What a DUF1579 domain asks of a minibinder

The target is a DUF1579 domain-containing protein from Longimicrobium, a family named for a domain of unknown function.

Target sequence: MSTETQALHPFLARMVGEWTYEFQSSGGPGEPPAQFTGTESIRHLGGPWITCEGRGANPDGSMGATLMTLGYDAGRNRVSGAYIGSMMAHQWLYDGEVNASGSLLELNSEGPSYTVDGAMAKYLDTIMFDGDDHRVMTSRFQDENGAWNEFMRVDYRRVS

The site lies mostly on β-strands, with loops at its edge. It mixes greasy and aromatic residues (Phe23, Phe36, Trp92, Tyr114, Phe141, Phe151, Met152) with acidic ones (Glu31, Asp117, Asp125, Asp143).

The binder is a 67-residue minibinder with three helices. A loop joining helices 1 and 2 lies against the strands.

Starting design: MKREEFRELVEKLIKYAQRSPYLRVPSIEDMLRRYSTDDPELYRILRKELYKEFRKYFEERRKRRRR

The predicted pose of the binder on its target:
């Protein structure tokens, strides 16, 4: 094999494990608050790559699935990857980096705009550790005026 | 469906997207496609209203957060 094998970046290695998340939603008018849970199984695929396989409920009660891939390219000091889900046709392509302290991973991507029909927008996903057993993922999109708007936060807690 | 009921659906979907890694704009569009029962004109109308509600939601959210 002529391809150079690269080690798994420490940040990505730290992500390996079994995770859960939960959140509470107020629901619509006349609906009681509901608790939602999901899981993410993160495994070392080999070389520099991890896979993050998620399961959880969609708003309509059906079960959703996601797959995120992340890999560190040491030659460029960048993290690359992709994010796909069973409920969407758009594949999110990541290019990102780990911060100097090694506590935060930022992932740039592009996808359909939340606010301008037919437009693509810039997105920023952030993965941050708050101790080894608590990991926070947030997502922001850049609107047509250049402002960043956070639209998602998920708190993952390690099971194993 | 009445416009009030549609607006409430959109607000519910936005709130779920805030906490769920599975719901993004393409997922909302797929749900609207199903809700419109394969009527392209209804889908187009609902899609336009969806983007209007998203703009309103994020504008109001920015006003409250002092960004």
């Amino acid at each position: 094999m002529s391809t150079e094998t690269q080690a798994l970046h420490p940040f990505l290695a730290r992500m390996v494990g079994e995770w859960t998340y939960e959140f509470q939603s107020s629901g619509g008018p006349g609906e009681p608050p509901a608790q939602f849970t999901g899981t993410e199984s993160i495994r070392h695929l080999g070389g520099p790559w991890i896979t993050c396989e998620g399961r959880g409920a969609n708003p309509d009660g059906s079960m959703g699935a996601t797959l995120m891939t992340l890999g560190y390219d040491a030659g460029r000091n960048r993290v690359s990857g992709a994010y796909i889900g069973s409920m969407m046709a758009h594949q999110w392509l990541y290019d990102g980096e780990v911060n100097a302290s090694g506590s935060l991973l930022e992932l740039n991507s592009e996808g359909p705009s939340y606010t301008v029909d037919g437009a693509m927008a810039k997105y920023l996903d952030t993965i941050m550790f708050d101790g080894d057993d608590h990991r926070v993922m947030t997502s922001r999109f850049q609107d047509e005026n250049g402002a960043w708007n956070e639209f998602m936060r998920v708190d993952y807690r390690r099971v194993s | 469906m009445k416009r009030e009921e549609f607006r409430e659906l959109v607000e519910k979907l936005i709130k779920y997207a805030q906490r769920s890694p599975y719901l993004r704009v393409p997922s909302i569009e797929d749900m609207l496609r199903r809700y419109s029962t394969d009527d392209p004109e209804l889908y187009r109308i609902l899609r336009k209203e969806l983007y209007k509600e998203f703009r309103k939601y994020f504008e109001e959210r920015r006003k409250r957060r002092r960004r």

Structures and effects alike are computed: each effect comes from comparing how a prediction model rates the interfaces, and nothing here has been measured. Each variant is built on the best design so far and compared with it.

1. Arg19 sits near the end of helix 1. What does the replacement R19K do to the complex?
Result: R19K is predicted to be beneficial, and it is carried forward. Arg19 rests against the target's Phe23, and Lys19 does the same. Nearby, the backbone of binder Val25 gains a hydrogen bond to Tyr114 and Pro26 reaches Met87, while a backbone pairing between Gln18 and the target's Arg153 is lost. The replacement keeps the positive charge, which probably makes it a mild one, but the contacts do not clearly explain the gain.

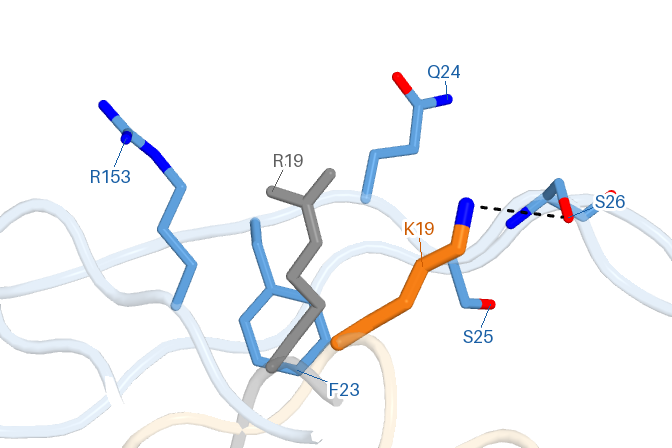
Close-up of R19K, with the old side chain in gray, the new one in orange and the target's Phe23, Gln24, Ser25, Ser26 and Arg153 in blue. Dashes in these pictures mark polar contacts in a single prediction; the text goes by what most predictions agree on, which may be fewer bonds.

2. Four replacements arrive together: Y16K in helix 1, S20N and Y22F in the following loop, and F58V in helix 3. Does the complex tolerate them?
Result: The set is predicted to be strongly deleterious, so the best design so far stays as it was. The model no longer settles on a placement for the binder. Before the change, Tyr22 was the busiest of the four, touching Arg55, Gly56 and Thr66 and hydrogen bonding to the backbone of Gly64 and Ala65. Phe58 lay against Tyr114, Phe141, Asn149 and Phe151. Valine is much smaller than phenylalanine and may leave that greasy patch poorly filled, but nothing here separates the four effects.

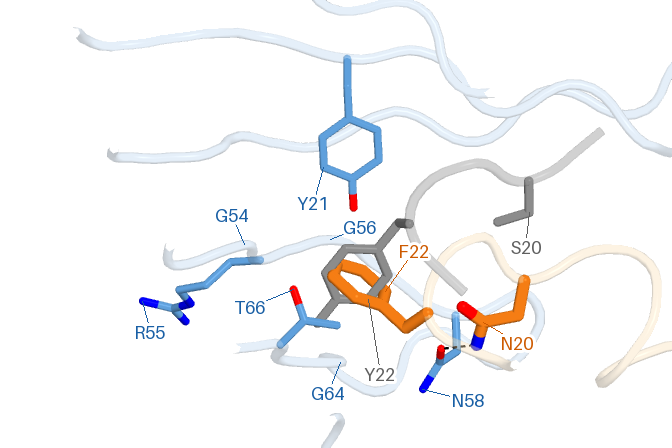
Close-up of Y22F and S20N, with the target's Tyr21, Gly54, Arg55, Gly56, Asn58, Gly64 and Thr66.

3. Y22F returns, now with Q18R at the end of helix 1, L23Y in the loop and F54L in helix 3. Is this combination better or worse?
Result: This variant is predicted to stabilize the complex, and all four replacements are carried forward. Phe22 gives up the hydrogen bonds of Tyr22 yet stays against Arg55, Gly56 and Thr66. Leu23 had only a slight contact with Met152, whereas Tyr23 lies against Pro59 and Met87. Leu54 keeps its predecessor's contact with Tyr114, the backbone of Arg18 pairs with that of the target's Arg153, and binder Arg24 gains a hydrogen bond to Ser139. The larger side chain at 23 plausibly helps by covering more surface, though the gain belongs to the group.

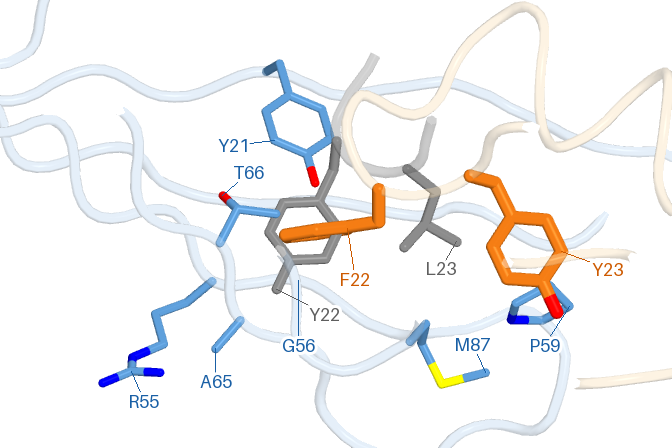
Close-up of Y22F and L23Y, with the target's Tyr21, Arg55, Gly56, Pro59, Ala65, Thr66 and Met87.

4. What happens when F22Y restores the loop tyrosine, R24L changes its neighbor but one, and R67G alters the last residue of the chain?
Result: The predicted effect is strongly deleterious, and none of the three is kept. Arg67 had no lasting contact to lose. Arg24 had much more: a salt bridge with Asp125, a hydrogen bond to Ser139, and contact with Trp92 and Phe151. Leucine carries no charge and cannot replace the salt bridge, a likely part of the problem. The variant has no reliable placement, so the share due to F22Y stays open.

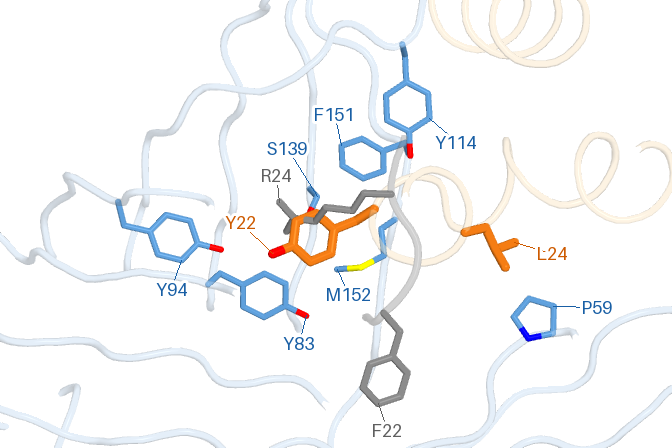
Close-up of F22Y and R24L, the variant laid onto the earlier design's pose, with the target's Pro59, Tyr83, Tyr94, Tyr114, Ser139, Phe151 and Met152.

5. S20N comes back in the loop, joined by E29L in helix 2 and R64E in helix 3. How does the complex respond?
Result: The trio is predicted to be beneficial and is carried forward. Ser20 touched the target's Phe23; Asn20 instead rests against Phe36 and hydrogen bonds to Asn58. Positions 29 and 64 have no lasting target contact before or after. Asparagine's longer polar side chain may suit this spot, but the whole pose shifts, and the binder's Pro21 gains Phe23 and Met152, so the credit cannot be assigned to one replacement.

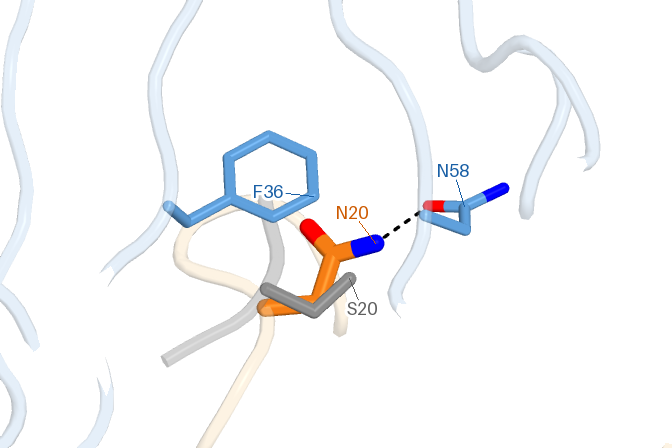
Close-up of S20N, the old binder laid onto the new pose, with the target's Phe36 and Asn58.

6. Arg65 lies near the end of helix 3. Does R65L matter?
Result: R65L is predicted to be neutral, and it is not carried forward. Arg65 only grazes the target's Glu150, and Leu65 has no lasting contact. Meanwhile the side chain of binder Arg61 gains a hydrogen bond to the backbone of Glu150. So slight a contact probably contributes little, even between opposite charges.

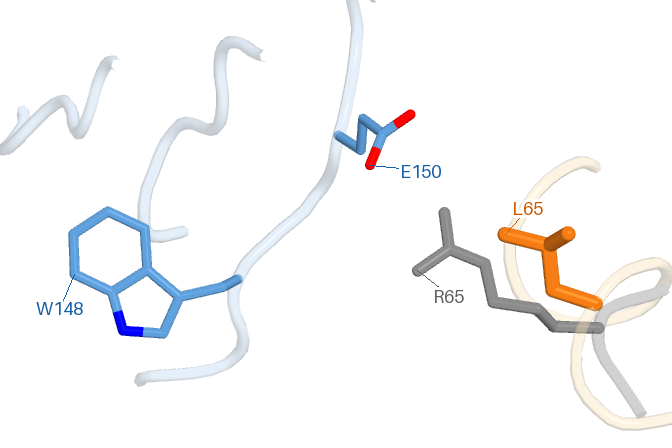
Close-up of R65L, with the target's Trp148 and Glu150.

7. Consider F22Y and R24Q in the loop together with V25Y at the start of helix 2. Would this more polar set hold on?
Result: It is predicted to destabilize the complex severely, and the best design so far stands. Phe22 now sits among Tyr21, Phe36, Thr66, Met87 and Met152, Arg24 pairs with Asp125, and Val25 touches Pro112 and Tyr114. None of these contacts can be traced in the variant, which finds no dependable position. Glutamine is polar but uncharged, so loss of the pairing with Asp125 is a reasonable suspect, not an isolated cause.

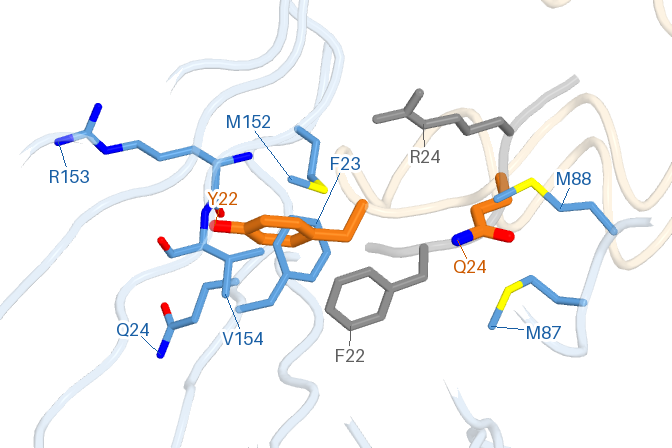
Close-up of R24Q and F22Y, the variant laid onto the earlier design's pose, with the target's Phe23, Gln24, Met87, Met88, Met152, Arg153 and Val154.

8. What if the loop phenylalanine becomes charged, F22K, while helix 3 takes Y57R and R62Y?
Result: The combination is predicted to be strongly deleterious and is dropped. Tyr57 made no lasting contact, but Phe22 sat in its mostly greasy surroundings and Arg62 held Asp143 by a salt bridge and Asn149 by a hydrogen bond. Placing a charge at 22 while removing one at 62 runs against both settings, a likely reason that the binder loses its defined placement.

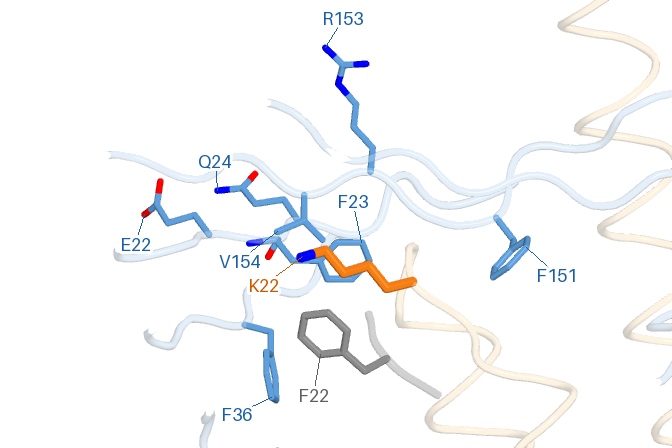
Close-up of F22K, the variant laid onto the earlier design's pose, with the target's Glu22, Phe23, Gln24, Phe36, Phe151, Arg153 and Val154.

9. One replacement per helix: Y16W in helix 1, S27L in helix 2 and Y51H in helix 3. Which way does the prediction go?
Result: Strongly deleterious, again with no trustworthy pose, and nothing is kept. Tyr16 touched only Pro59. The side chain of Ser27 hydrogen bonded to the backbone of Met87, an interaction leucine cannot make. Tyr51 lay against Tyr114, Thr115, Val116 and Asp117 and hydrogen bonded to the backbone of Ser113. Losing polar contacts may contribute, but the three effects are not separated.

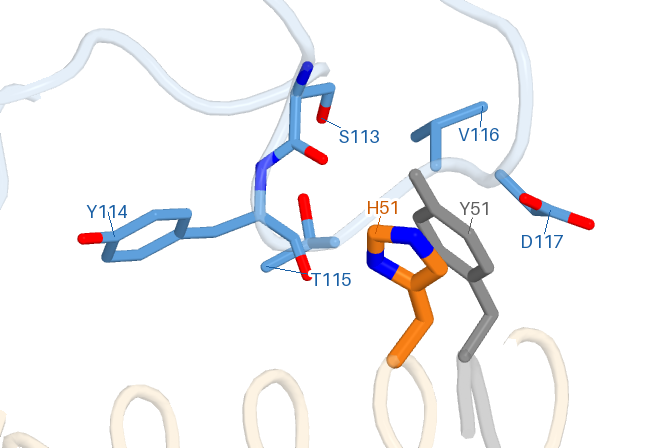
Close-up of Y51H, with the target's Ser113, Tyr114, Thr115, Val116 and Asp117.

10. R47K, R55K and R62K exchange three helix 3 arginines for lysines. Is keeping the positive charge enough?
Result: Apparently not: the variant is predicted to be strongly deleterious, and the arginines stay. Lys47 keeps the salt bridge with Asp117, and Lys62 keeps the one with Asp143 but loses the hydrogen bond to Asn149. Lys55 gives up its hydrogen bond to the backbone of Thr115 and pairs with Glu144 instead. Arginine can form more hydrogen bonds than lysine, which may matter here, although so large a drop is more than these modest changes explain.

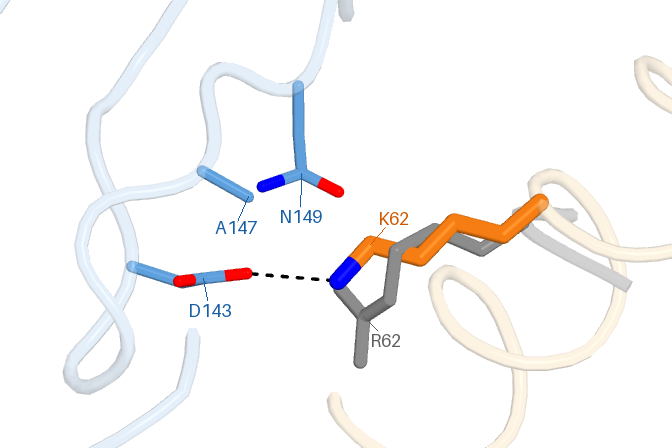
Close-up of R62K, with the target's Asp143, Ala147 and Asn149.

11. K15R and Y16K fall in helix 1, and Y35L in helix 2. Does this set help?
Result: It is predicted to be beneficial, and all three are carried forward. Arg15 lightly touches Gly28 and Pro29, where Lys15 touched nothing lastingly. Lys16 gives up Tyr16's contact with Pro59, and position 35 has no lasting contact either way. Y16K also appeared in a set that failed, so its company or background evidently matters. The contacts do not account for the improvement.

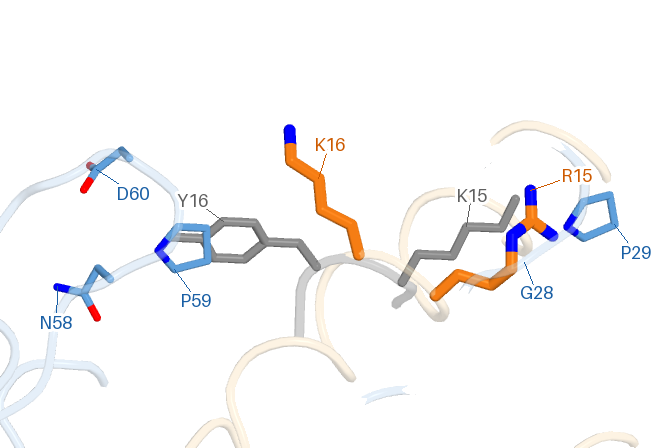
Close-up of K15R and Y16K, with the target's Gly28, Pro29, Asn58, Pro59 and Asp60.

12. Tyr51 sits midway along helix 3. What does Y51D do on its own?
Result: Y51D is predicted to be strongly deleterious, and this time a single replacement is responsible. Tyr51 rests against Tyr114, Thr115, Val116 and Asp117; with Asp51 the interface loses its definition. Aspartate lacks the aromatic ring and brings a negative charge close to the target's own Asp117, a probable source of repulsion.

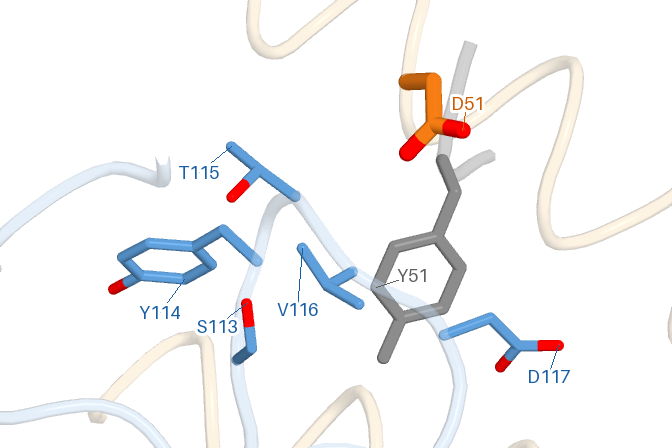
Close-up of Y51D, with the target's Ser113, Tyr114, Thr115, Val116 and Asp117.

13. How do three aromatic replacements fare: R18Y in helix 1, F22Y in the loop and F58W in helix 3?
Result: They are predicted to destabilize the complex strongly, and the best design so far is unchanged. Arg18 had been hydrogen bonding to the backbone of Phe151, Phe22 was surrounded mainly by greasy side chains, and Phe58 lay against Tyr114, Phe141, Asn149 and Phe151. Tryptophan is larger than phenylalanine and may not fit in its place. With no firm pose, that remains a guess about one of three changes.

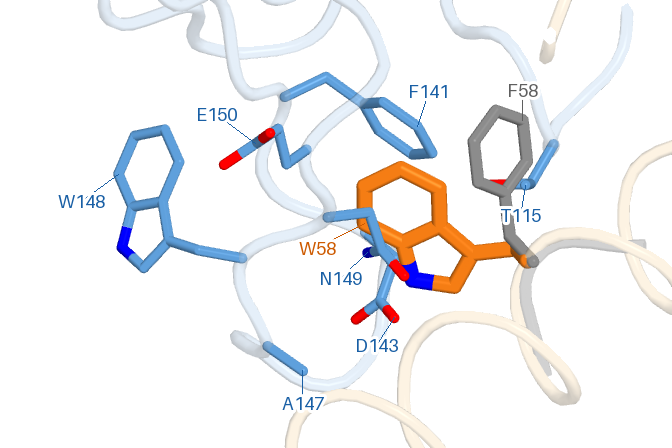
Close-up of F58W, the variant laid onto the earlier design's pose, with the target's Thr115, Phe141, Asp143, Ala147, Trp148, Asn149 and Glu150.

14. R15A in helix 1, R24A in the loop and R65Y in helix 3 remove three arginines. Can the complex spare them?
Result: Not as a group; the prediction is strongly deleterious and the arginines remain. Arg15 makes only faint contact with Gly28 and Pro29, and Arg65 touches Glu150. Arg24 does far more, bridging to Asp125, hydrogen bonding to Ser139 and meeting Met88, Trp92 and Phe151. Alanine is small and uncharged, so R24A is the likeliest culprit, though it is not tested alone here.

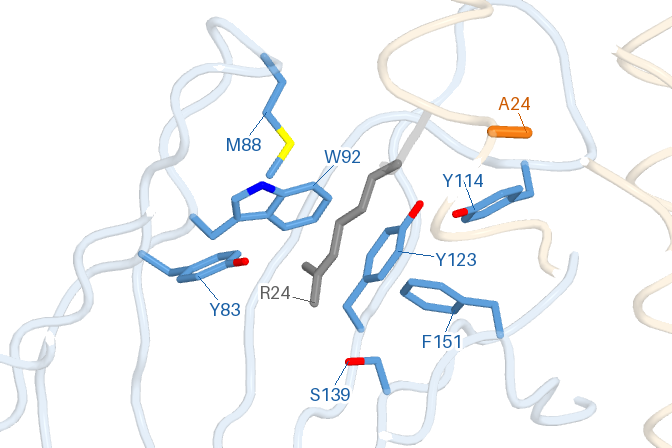
Close-up of R24A, the variant laid onto the earlier design's pose, with the target's Tyr83, Met88, Trp92, Tyr114, Tyr123, Ser139 and Phe151.

15. R24M in the loop joins Y51W, F58W and R62K in helix 3. Do bulkier side chains compensate for lost charge?
Result: The variant is predicted to be strongly deleterious, and no replacement survives. All four positions had several contacts, including the salt bridges of Arg24 with Asp125 and Arg62 with Asp143. Methionine could still meet greasy neighbors but cannot pair with Asp125, which may weigh heavily. The model offers no clear interface from which to divide the blame.

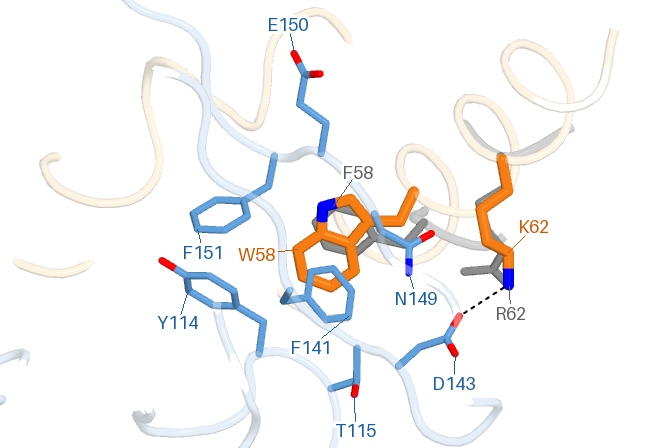
Close-up of F58W and R62K, with the target's Tyr114, Thr115, Phe141, Asp143, Asn149, Glu150 and Phe151.

16. Asn20 belongs to the loop after helix 1. Is N20P acceptable there?
Result: N20P alone is predicted to be strongly deleterious, so Asn20 stays. Asn20 touches Phe36 and hydrogen bonds to Asn58. Proline's side chain has no polar group to replace that bond, and its rigid ring may also disturb the loop. The binder loses any well-defined placement.

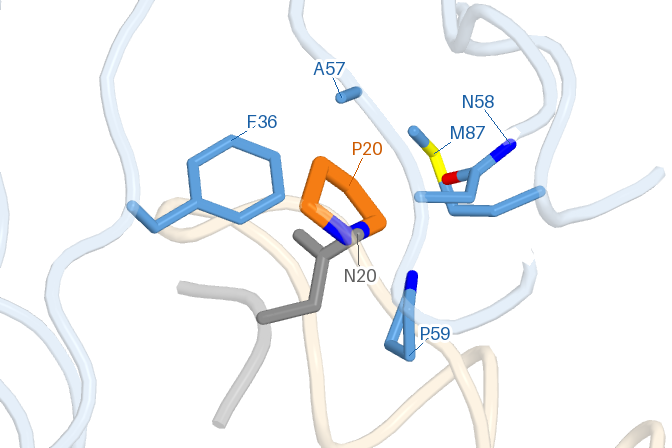
Close-up of N20P, the variant laid onto the earlier design's pose, with the target's Phe36, Ala57, Asn58, Pro59 and Met87.

17. What follows from P21H in the loop, with F58Y and R65G in helix 3?
Result: A strongly deleterious effect is predicted, and the set is discarded. Pro21 had nestled among Phe23, Phe36, Met152 and Val154, and Phe58 among Tyr114, Phe141, Asn149 and Phe151; Arg65 touched Glu150. Histidine and tyrosine both add polarity where the neighbors are largely greasy, a plausible cost. The pose is too uncertain to say which change matters most.

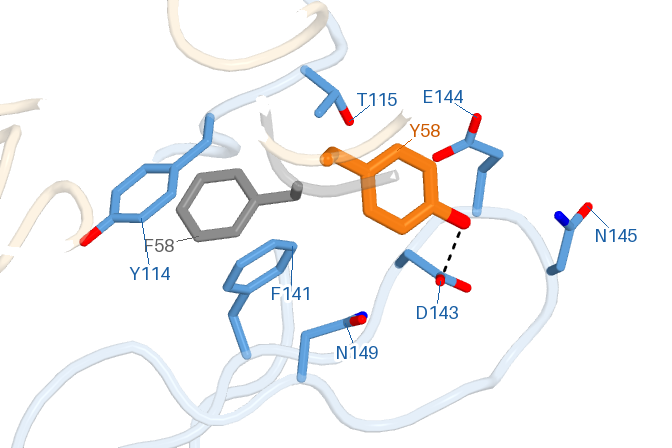
Close-up of F58Y, with the target's Tyr114, Thr115, Phe141, Asp143, Glu144, Asn145 and Asn149.

18. With everything else fixed, what does R24G do in the loop?
Result: R24G is predicted to be strongly deleterious, which isolates the importance of Arg24. The salt bridge with Asp125, the hydrogen bond to Ser139 and the contacts with Met88, Trp92 and Phe151 all vanish, leaving Gly24 with a faint touch on Tyr114. Binder Arg18 also lets go of Phe151. Glycine has no side chain to reach any of these partners, the likely reason for the loss.

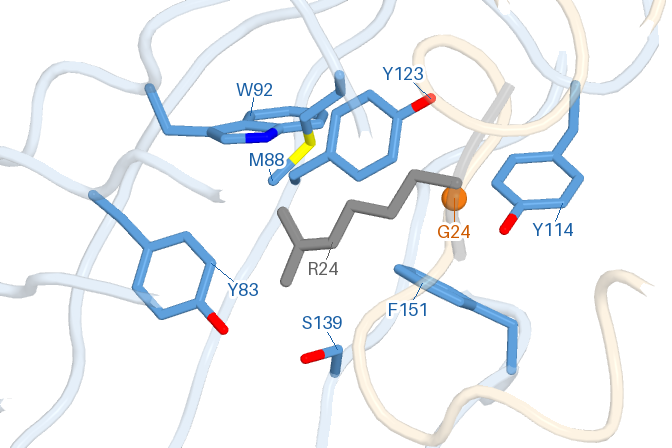
Close-up of R24G, with the target's Tyr83, Met88, Trp92, Tyr114, Tyr123, Ser139 and Phe151.

19. R15S and R18T in helix 1 accompany F22M in the loop. Is a greasy but non-aromatic residue at 22 sufficient?
Result: Not in this company: the variant is predicted to be strongly deleterious and is not adopted. Met22 still meets Thr66 and Met87 but loses Tyr21, Phe36, Met152 and Val154, moving toward Arg55, Gly56, Ala57 and Gly64. Thr18 loses the side-chain bond to the backbone of Phe151, and Asn20 loses Asn58. Methionine lacks phenylalanine's aromatic ring, which may matter, but the whole pose shifts and three replacements share the result.

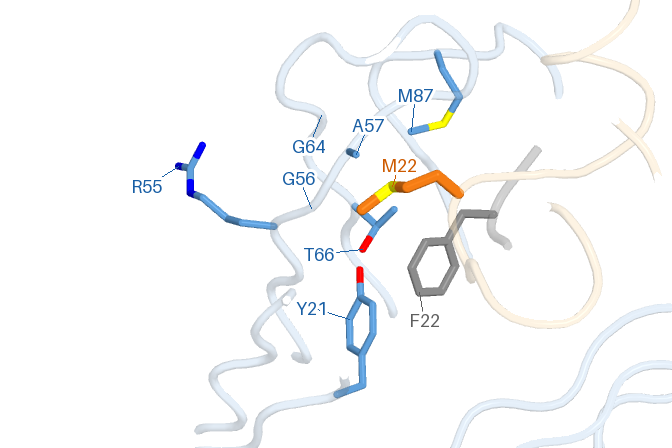
Close-up of F22M, with the target's Tyr21, Arg55, Gly56, Ala57, Gly64, Thr66 and Met87.

The overall best is the variant from question 11, which also holds the replacements carried forward from questions 1, 3 and 5. It is predicted to be far better than the starting design, with a confident modelled interface.

Final design: MKREEFRELVEKLIRKARKNPFYRVPSILDMLRRLSTDDPELYRILRKELYKELRKYFEERRKERRR

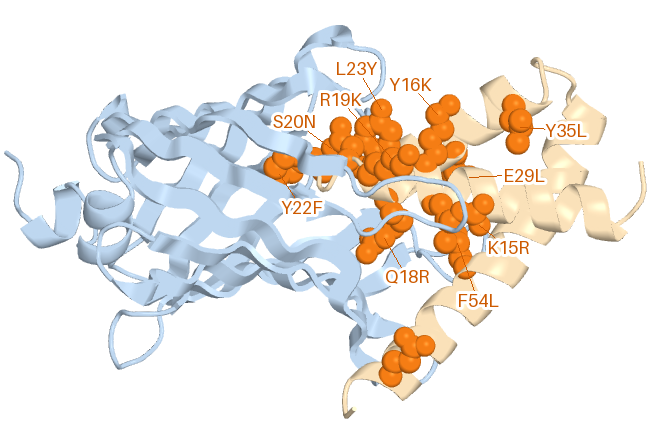
The whole final complex, with the target in pale blue, the binder in pale orange and the side chains that differ from the start as orange spheres.

What does this target want from a binder? The predictions favor a loop that combines greasy contact with one well-placed charge. Arg24 is the clearest requirement: glycine alone fails there, and leucine, glutamine, alanine and methionine all fail in mixed sets. A positive side chain that reaches Asp125 and Ser139 suits the position. Asn20 should keep its polar link to Asn58, since proline alone is harmful. Phe22 and Pro21 suit their greasy surroundings; tyrosine, lysine and methionine at 22 and histidine at 21 appear only in failing sets, so the warning is softer, especially as the starting design itself carried Tyr22.

On helix 3, the predictions favor an aromatic Tyr51 beside Tyr114 and Asp117, and aspartate is clearly to be avoided. Phe58 looks well matched to its patch, as valine, tryptophan and tyrosine all accompany failures, though never alone. Arg47, Arg55 and Arg62 face an acidic, polar stretch, and exchanging all three for lysine is costly as a set. Position 65 is more forgiving, at least toward leucine.

On helix 1, Lys19 is a favorable replacement and in the final model forms a salt bridge with Glu31, while Arg18 reaches the backbone of Phe151. The broad lesson is to keep positive charge opposite the target's acids, keep greasy side chains in greasy surroundings, and change the central contacts one at a time, so that each effect can be read. Whether the final design truly binds remains unknown.